Target, a C-type lectin domain-containing protein from Percomorphaceae: MDTSEDHKSLKKKGSEHCLVGLDDPTPNVKVPRIEKTWEEALEHCRGNHGDLTSLLSETGNLLVQREIQDPTFTQQVWVGLRFLGDTWLWANGDPLEFQAWNQTGDPDQQCPVQKRCGALTKQGEWENRDCQEKLNFICNEIR

Starting binder, a 65-residue minibinder: QKQRIKYLEEQLRDIELMIKMNEERIKEYKKDGKKKKAKKLERALKKFKKVYKKYKKKLKRAKAQ

Folding the sequences together gives this model.
Amino acid sequence: MDTSEDHKSLKKKGSEHCLVGLDDPTPNVKVPRIEKTWEEALEHCRGNHGDLTSLLSETGNLLVQREIQDPTFTQQVWVGLRFLGDTWLWANGDPLEFQAWNQTGDPDQQCPVQKRCGALTKQGEWENRDCQEKLNFICNEIR
Amino acid sequence: QKQRIKYLEEQLRDIELMIKMNEERIKEYKKDGKKKKAKKLERALKKFKKVYKKYKKKLKRAKAQ
Repeated sequence: MDTSEDHKSLKKKGSEHCLVGLDDPTPNVKVPRIEKTWEEALEHCRGNHGDLTSLLSETGNLLVQREIQDPTFTQQVWVGLRFLGDTWLWANGDPLEFQAWNQTGDPDQQCPVQKRCGALTKQGEWENRDCQEKLNFICNEIR
Repeated sequence: QKQRIKYLEEQLRDIELMIKMNEERIKEYKKDGKKKKAKKLERALKKFKKVYKKYKKKLKRAKAQ
């Protein structure tokens, strides 16, 4: 009966609860430990065979939210959201159908004079922010 | 007005940068044989160029006022 203790012990490495599937199959994303403006972040991701991450579903949003929880990261991290013309767009051309804007961040097309880039908060909501702010950012990996 | 002209000029600069970065990425995808990914970005590039032309006209009109 004591063999189950060792299995449970091994499966709890580095996590407080169930580790099954959550630690190992991270999304194909990385948060570099450097802060950059939105444009610098896009160039960084593309220079490393990736792109600034698109958040296309609630599930994808939650998975990325998990990846930015390290307290050494900025409170918000850049994602591929950019306001161009009259609308928000993903930099890589993904369709913007899923949205997770916070209540106080107003992505309303009428008002974004200077905050024309989008970031993900540690709470999983999107905010518009000044594109010249230096934040951590999240790159997807392109296979 | 002057604020509108500045806003439109900033938007055009941002759009132009996005166009150039996507054109560069499309070339890389084609070089690597990733035709589906190149095609996806070519469609996005068309959208960005359309927005660029629209805002170029808006800027021209704003400067004429």

The site spanned a target helix running through Trp38 to Arg46, strands carrying Asp51, Arg82, Leu84 and Leu89, and loops bearing Gly85, Asp86, Ala91 to Asp94, Arg116 and Ile142. The binder lay against it with two helices joined by a loop. All structures and binding outcomes here were computational estimates, and none was measured.

Each trial was compared with the reference, the best design up to that point. Residues are the binder's unless marked as the target's.

Trial 1, Lys58Ala, was computed to be unfavorable, and the variant had no reliable placement on the target. Lys58, on the second helix, had made no steady contact, so the contacts did not explain the loss.

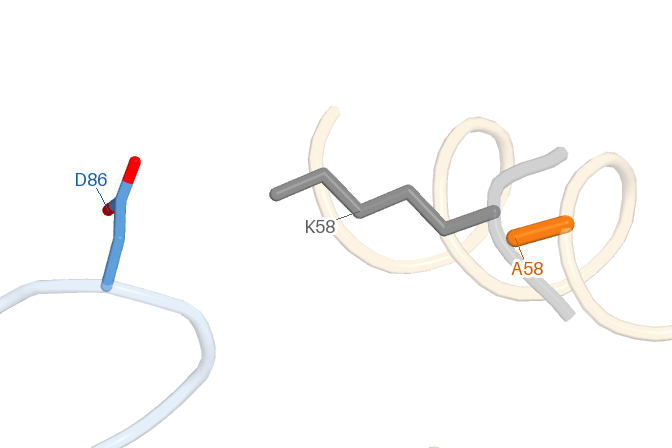
Lys58Ala near target Asp86, with the old side chain gray, the new one orange and target residues blue, as in all close-ups. The close-ups each come from a single predicted structure, whose polar contacts are dashed; the description keeps to bonds found in a majority of the models.

With Glu10Ser, Lys34His and Lys47Arg in trial 2, predicted affinity increased greatly. On the first helix, Ser10 hydrogen-bonded to target Arg116, where Glu10 had no steady partner, while Gln11 lost its own bond to that arginine. In the loop, His34 gave up the lysine's hydrogen bond to the backbone of target Arg143, and Arg47 on the second helix only grazed target Gly93. No substitution could be credited alone, and all three entered the reference.

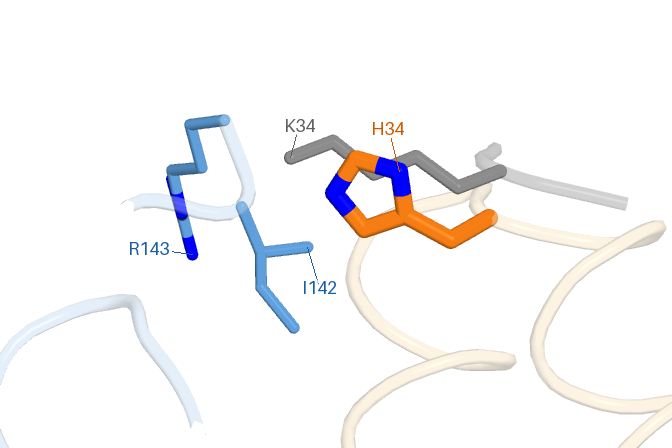
Lys34His beside target Ile142 and Arg143.

Trial 3 made Arg25Tyr on the first helix, and the modelled interaction got weaker. Arg25 had hydrogen-bonded to the backbone of target Arg46 and Gly50, despite lying close to the positive charge of Arg46. Tyrosine kept only the packing against that arginine, and Asn22 lost its bond to the backbone of target Ala91. In this setting, the lost bonds probably outweighed any relief of repulsion.

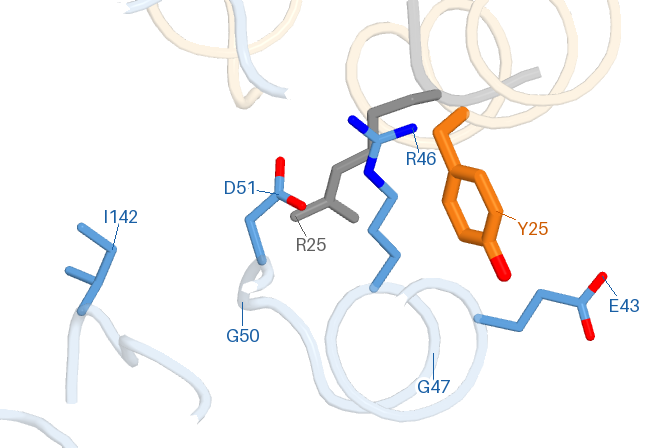
Arg25Tyr with target Arg46, Gly50, Asp51 and Ile142.

Tyr7Met, Met21Ser and Lys40Asn, in trial 4, were expected to reduce affinity. Met7 gained packing on target Val113, but Ser21 traded the methionine's packing on target Leu42 and Glu43 for an additional hydrogen bond to target Arg46. Asn40, being neutral, could not keep the salt bridge to target Asp94. Either loss could have contributed.

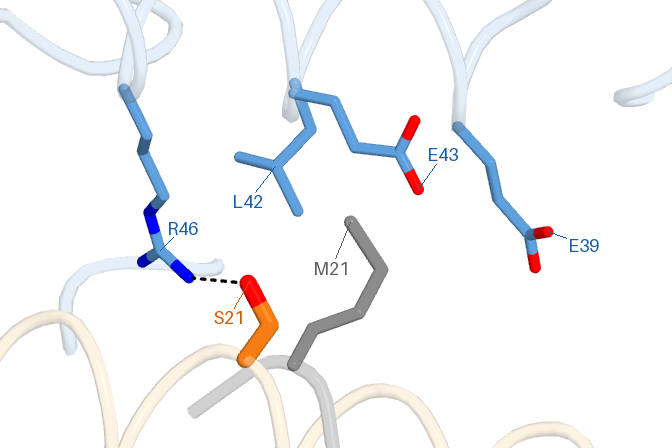
Met21Ser facing target Glu39, Leu42, Glu43 and Arg46.

Trial 5 combined Arg25Asp, Glu28Met and Leu41Pro, and the design was far less likely to bind, by the model. No dependable complex emerged. Aspartate reversed the charge of a hydrogen-bond donor, and proline, which disrupts helices, replaced a leucine that had rested on target Asn92. Glu28 had only brushed target Arg46.

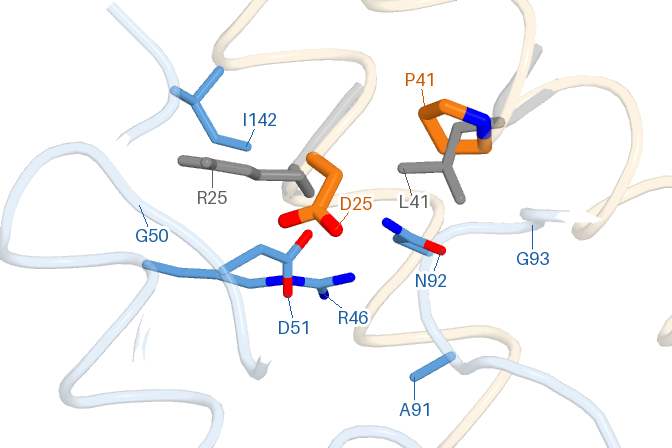
Arg25Asp and Leu41Pro overlaid on the reference's pose, near target Arg46, Gly50 and Asn92.

Gln11Leu left predicted affinity about the same in trial 6 and was not kept. Leucine preserved the packing on target Gly85 and Arg116 but could not hydrogen-bond to the Gly85 backbone. That bond appeared dispensable when a similarly sized side chain filled the space.

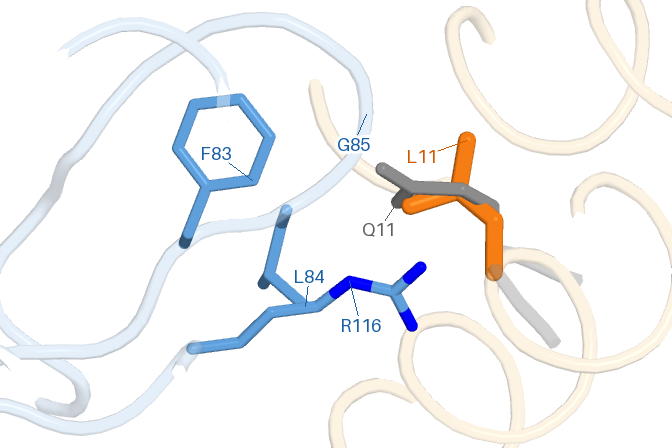
Gln11Leu between target Gly85 and Arg116.

In trial 7, Ile15Leu was computed to be unfavorable. Both isomers packed on target Leu84, but farther along the first helix Arg25 lost its bond to the backbone of target Arg46. The altered branching may have shifted the helix, though the local contacts offered no explanation.

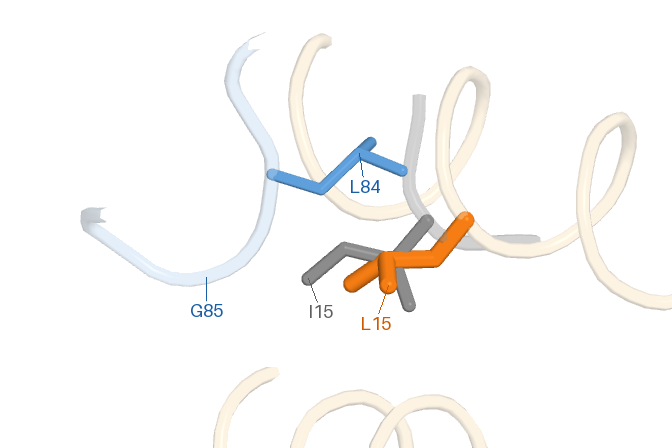
Ile15Leu against target Leu84 and Gly85.

Trial 8, Tyr55Trp, made no appreciable difference to the modelled interaction, and the reference stood. The larger ring on the second helix lost tyrosine's hydrogen bond to the backbone of target Gly85, but packed on both that glycine and target Asp86. Wider coverage of the loop may have compensated.

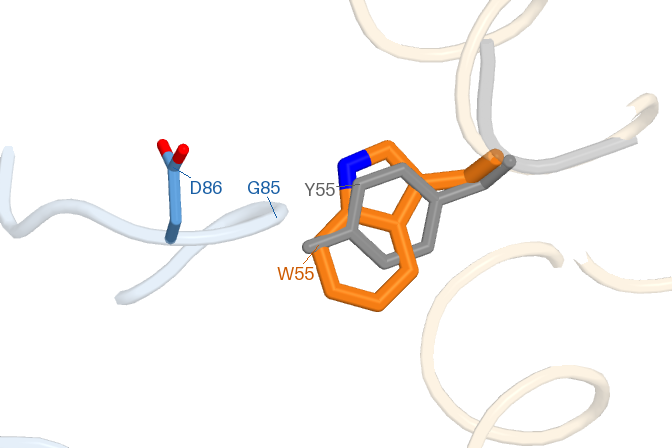
Tyr55Trp over target Gly85 and Asp86.

Predicted affinity decreased in trial 9, with Ile15Phe, Arg25Met and Tyr55Phe. Phe15 extended its packing from target Leu84 to Gly85, and Phe55 exchanged the hydrogen bond for contact with target Asp86. Met25 still lay against target Arg46 but made none of the arginine's backbone bonds. That loss echoed trial 3, although it was not isolated here.

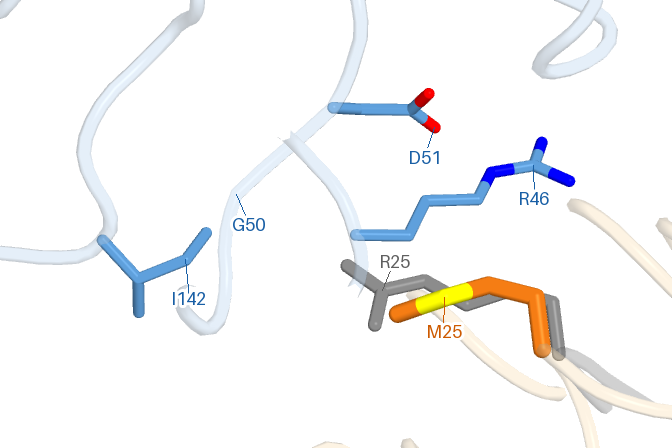
Arg25Met with target Arg46, Gly50, Asp51 and Ile142.

Glu28Lys, Tyr29Gln and Leu41Arg were expected to reduce affinity sharply in trial 10, and the binder's position became uncertain. Tyr29 had packed on target Ile142, and Leu41 on target Asn92. Both became polar, while the substitutions at 28 and 41 added positive charge near target Arg46, a possible source of repulsion.

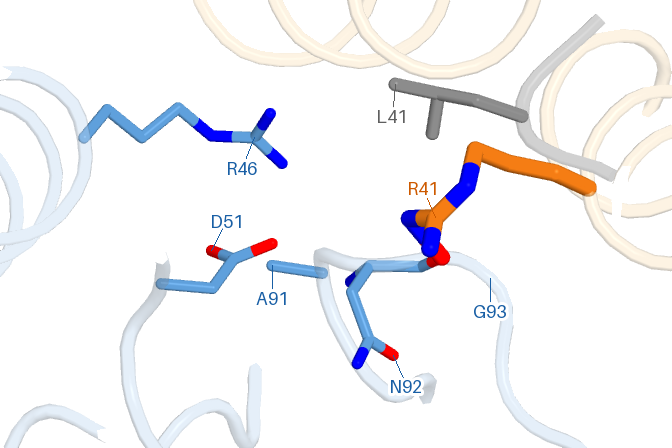
Leu41Arg near target Arg46, Asp51 and Asn92.

Trial 11 introduced Asp14Glu, Met21Gly and Tyr29Phe, and the modelled interaction got much weaker, with no trustworthy arrangement of the two chains. Asp14 had formed salt bridges with target Arg82 and Arg116, and the longer glutamate might have fitted them less well. Glycine removed the side chain covering target Leu42 and also tends to loosen helices. Position 29 lost only a hydroxyl.

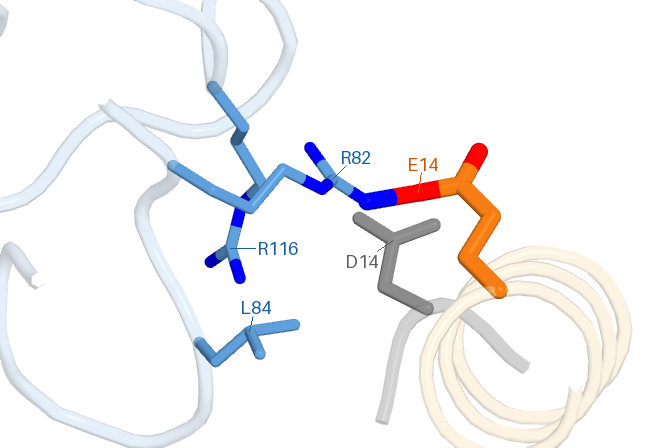
Asp14Glu with target Arg82, Leu84 and Arg116.

The design in trial 12, carrying Ser10His, Ile15Leu and Glu28Leu, was less likely to bind, by the model. His10 kept the hydrogen bond to target Arg116 and added packing, Leu15 stayed on target Leu84, and Leu28 found no steady partner. Elsewhere, Gln11, Asn22 and Tyr29 lost contacts with target Arg116, Ala91 and Ile142, respectively. Ile15Leu alone had already been unfavorable on this reference.

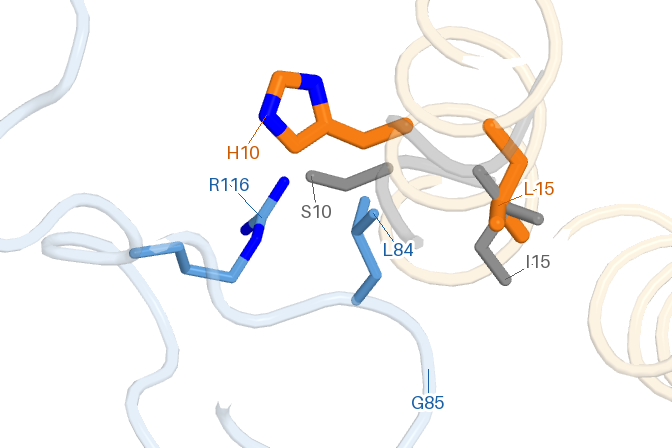
Ser10His and Ile15Leu near target Leu84, Gly85 and Arg116.

Met18Leu, Lys40Glu and Leu41Ile made up trial 13 and were computed to be strongly unfavorable. The model could not place the variant with confidence. Met18 had reached into a hydrophobic patch of target Trp38, Leu84 and Ala91, which shorter, branched leucine may have filled poorly. Glu40 put a negative charge where lysine had paired with target Asp94, and Ile41 reshaped the side chain facing target Asn92.

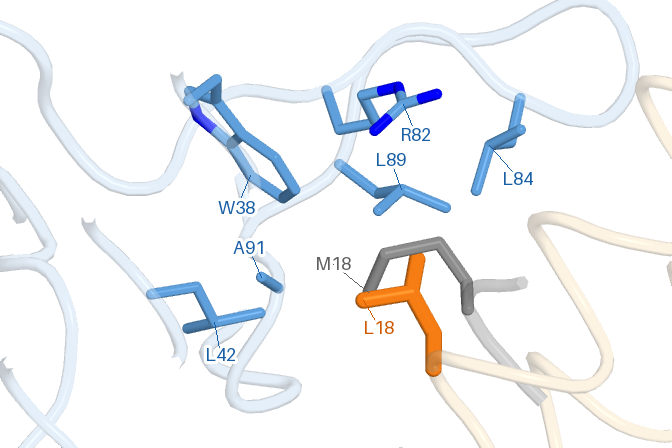
Met18Leu among target Trp38, Leu42, Leu84 and Ala91.

In trial 14, Asp14Tyr, Arg47His and Phe48Ser brought a large decrease in predicted affinity and left no well-defined complex. Tyrosine removed the charge that had paired with target Arg82 and Arg116, while serine removed the ring that had covered target Leu89. Both were likelier causes than the change at Arg47, whose contact had been marginal.

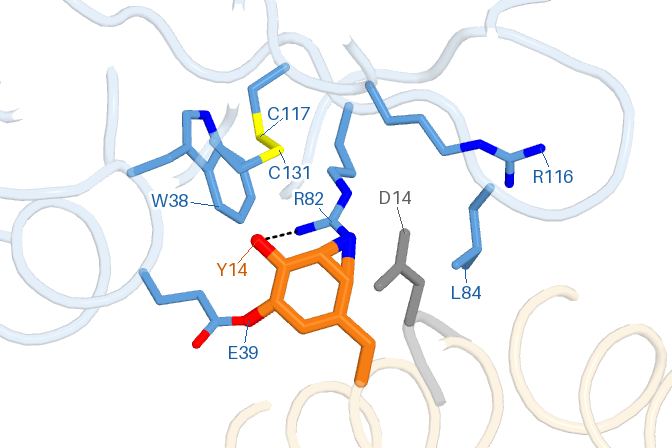
Asp14Tyr near target Glu39, Arg82 and Arg116.

Trial 15 made Tyr29Leu, and the modelled interaction got stronger. Leucine hardly reached target Ile142, on which the tyrosine had packed. Instead, His34 settled against that isoleucine, and Arg25 gained a salt bridge with target Asp51. The smaller side chain may have given its neighbors room to approach. This variant became the reference.

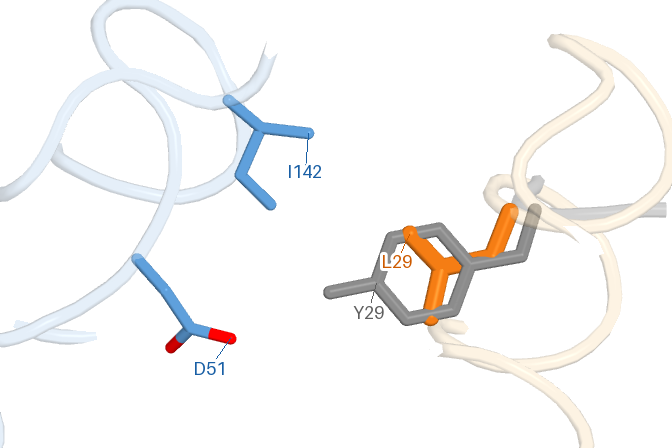
Tyr29Leu beside target Asp51 and Ile142.

With Asp14Phe, Lys40Gln and Val51Arg, the trial 16 design was much less likely to bind, by the model, and had no reliable binding position. The first two substitutions removed the charges that had paired with target Arg82, Arg116 and Asp94. The third put a long, charged side chain where valine had skimmed target Leu84 and Gly85. Their effects could not be separated.

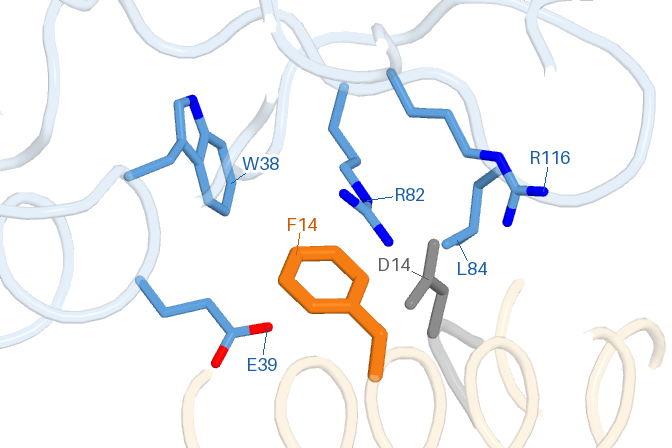
Asp14Phe near target Trp38, Arg82 and Arg116.

Trial 17 combined Ile15Leu, Arg25Tyr and Lys37Tyr, which together were expected to enhance affinity. On the second helix, Lys37 had only packed on target Ile142. Tyr37 kept that contact, packed on target Asp51, and hydrogen-bonded to target Asp51 and Asn92. Tyr25 gave up the salt bridge to target Asp51, but packed on target Arg46 and Ile142 and retained the bond to the backbone of target Gly50. Leu15 remained on target Leu84.

Ile15Leu and Arg25Tyr had each been unfavorable alone, so Tyr37 was a plausible source of the gain. It was never tested singly, however, and the presence of Leu29 may also have changed how Tyr25 fitted. All three substitutions were carried forward.

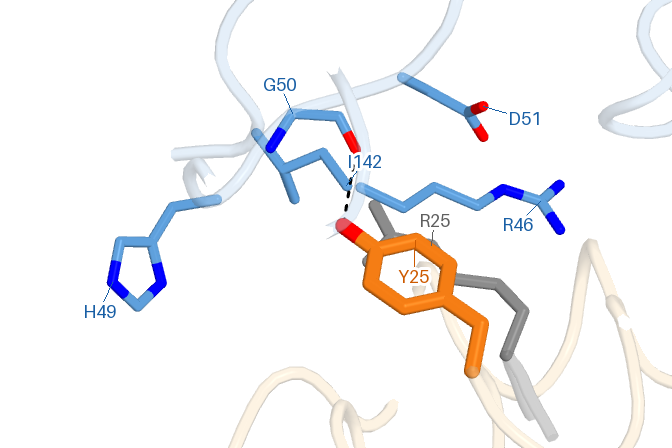
Arg25Tyr with target Arg46, Gly50, Asp51 and Ile142.

Predicted affinity fell steeply in trial 18, with Ser10Asp, Leu15Val and Asn22Tyr. Asp10 lost the serine's bond to target Arg116 despite its complementary charge, while Val15 still touched target Leu84. Tyr22 kept the hydrogen bond to target Arg46 and added packing there, along with contacts to target Ala91. However, Met18 lost its packing on target Leu42 and Ala91, and Leu17 left target Glu39. The bulky ring may have displaced these neighbors.

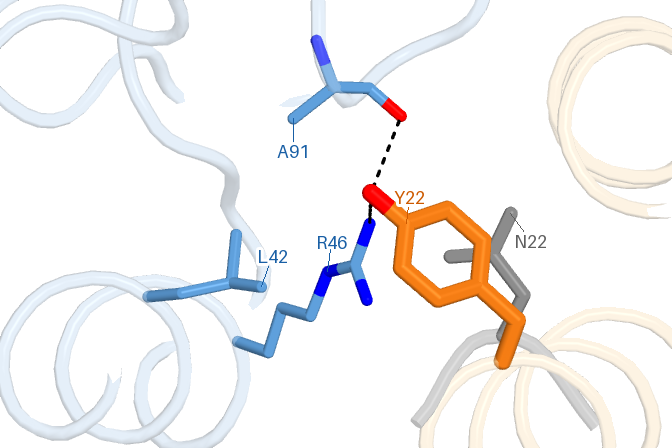
Asn22Tyr among target Leu42, Arg46 and Ala91.

Trial 19, Tyr55Phe, was computed to be roughly neutral and was not kept. Phenylalanine lost the bond to the backbone of target Gly85 but packed on that glycine and target Asp86, which also gained a hydrogen bond from Tyr7 and a salt bridge from Lys58. As with tryptophan, a ring without the hydroxyl seemed sufficient.

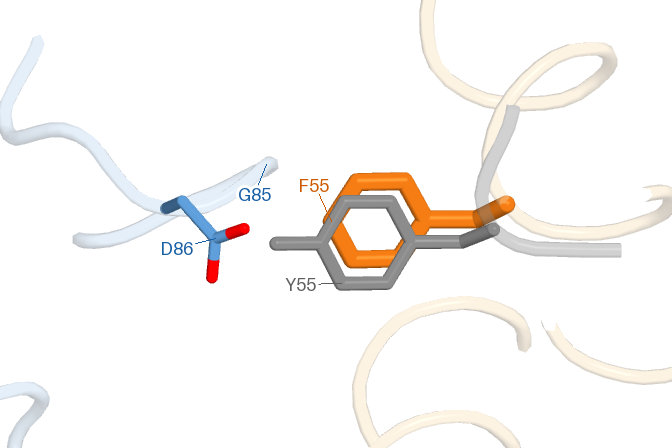
Tyr55Phe over target Gly85 and Asp86.

The best design came from trial 17 and carried Glu10Ser, Ile15Leu, Arg25Tyr, Tyr29Leu, Lys34His, Lys37Tyr and Lys47Arg. Its interface was confidently modelled, and it was predicted to be far more likely to bind than the starting design.

Final binder: QKQRIKYLESQLRDLELMIKMNEEYIKELKKDGHKKYAKKLERALKRFKKVYKKYKKKLKRAKAQ

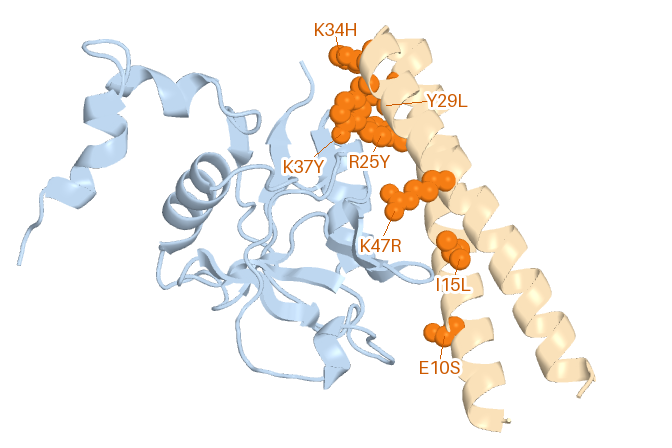
The final complex, with the target pale blue, the binder pale orange and side chains that differ from the start as orange spheres.

Overall, the predictions favored a hydrophobic center, with Leu15, Met18, Met21 and Phe48 covering target Trp38, Leu42, Leu84 and Leu89, and Leu41 resting on target Asn92. Around it they favored complementary charges: Asp14 for target Arg82 and Arg116, Lys40 for target Asp94, and Lys54 for target Asp86. Ser10 and Asn22 supplied compact hydrogen-bonding groups for target Arg116 and Arg46. Near target Asp51 and Ile142, the preferred combination was tyrosines at 25 and 37, His34 and a smaller leucine at 29. Position 55 accepted each aromatic ring tried, and position 11 took glutamine or leucine.

The predictions disfavored removing Lys58, and putting tyrosine at 25 or leucine at 15 singly into the earlier reference. They also went against designs that replaced Asp14, Met18, Lys40 or Leu41, shrank Met21 or Phe48, or enlarged Asn22, although those warnings all came from combined substitutions.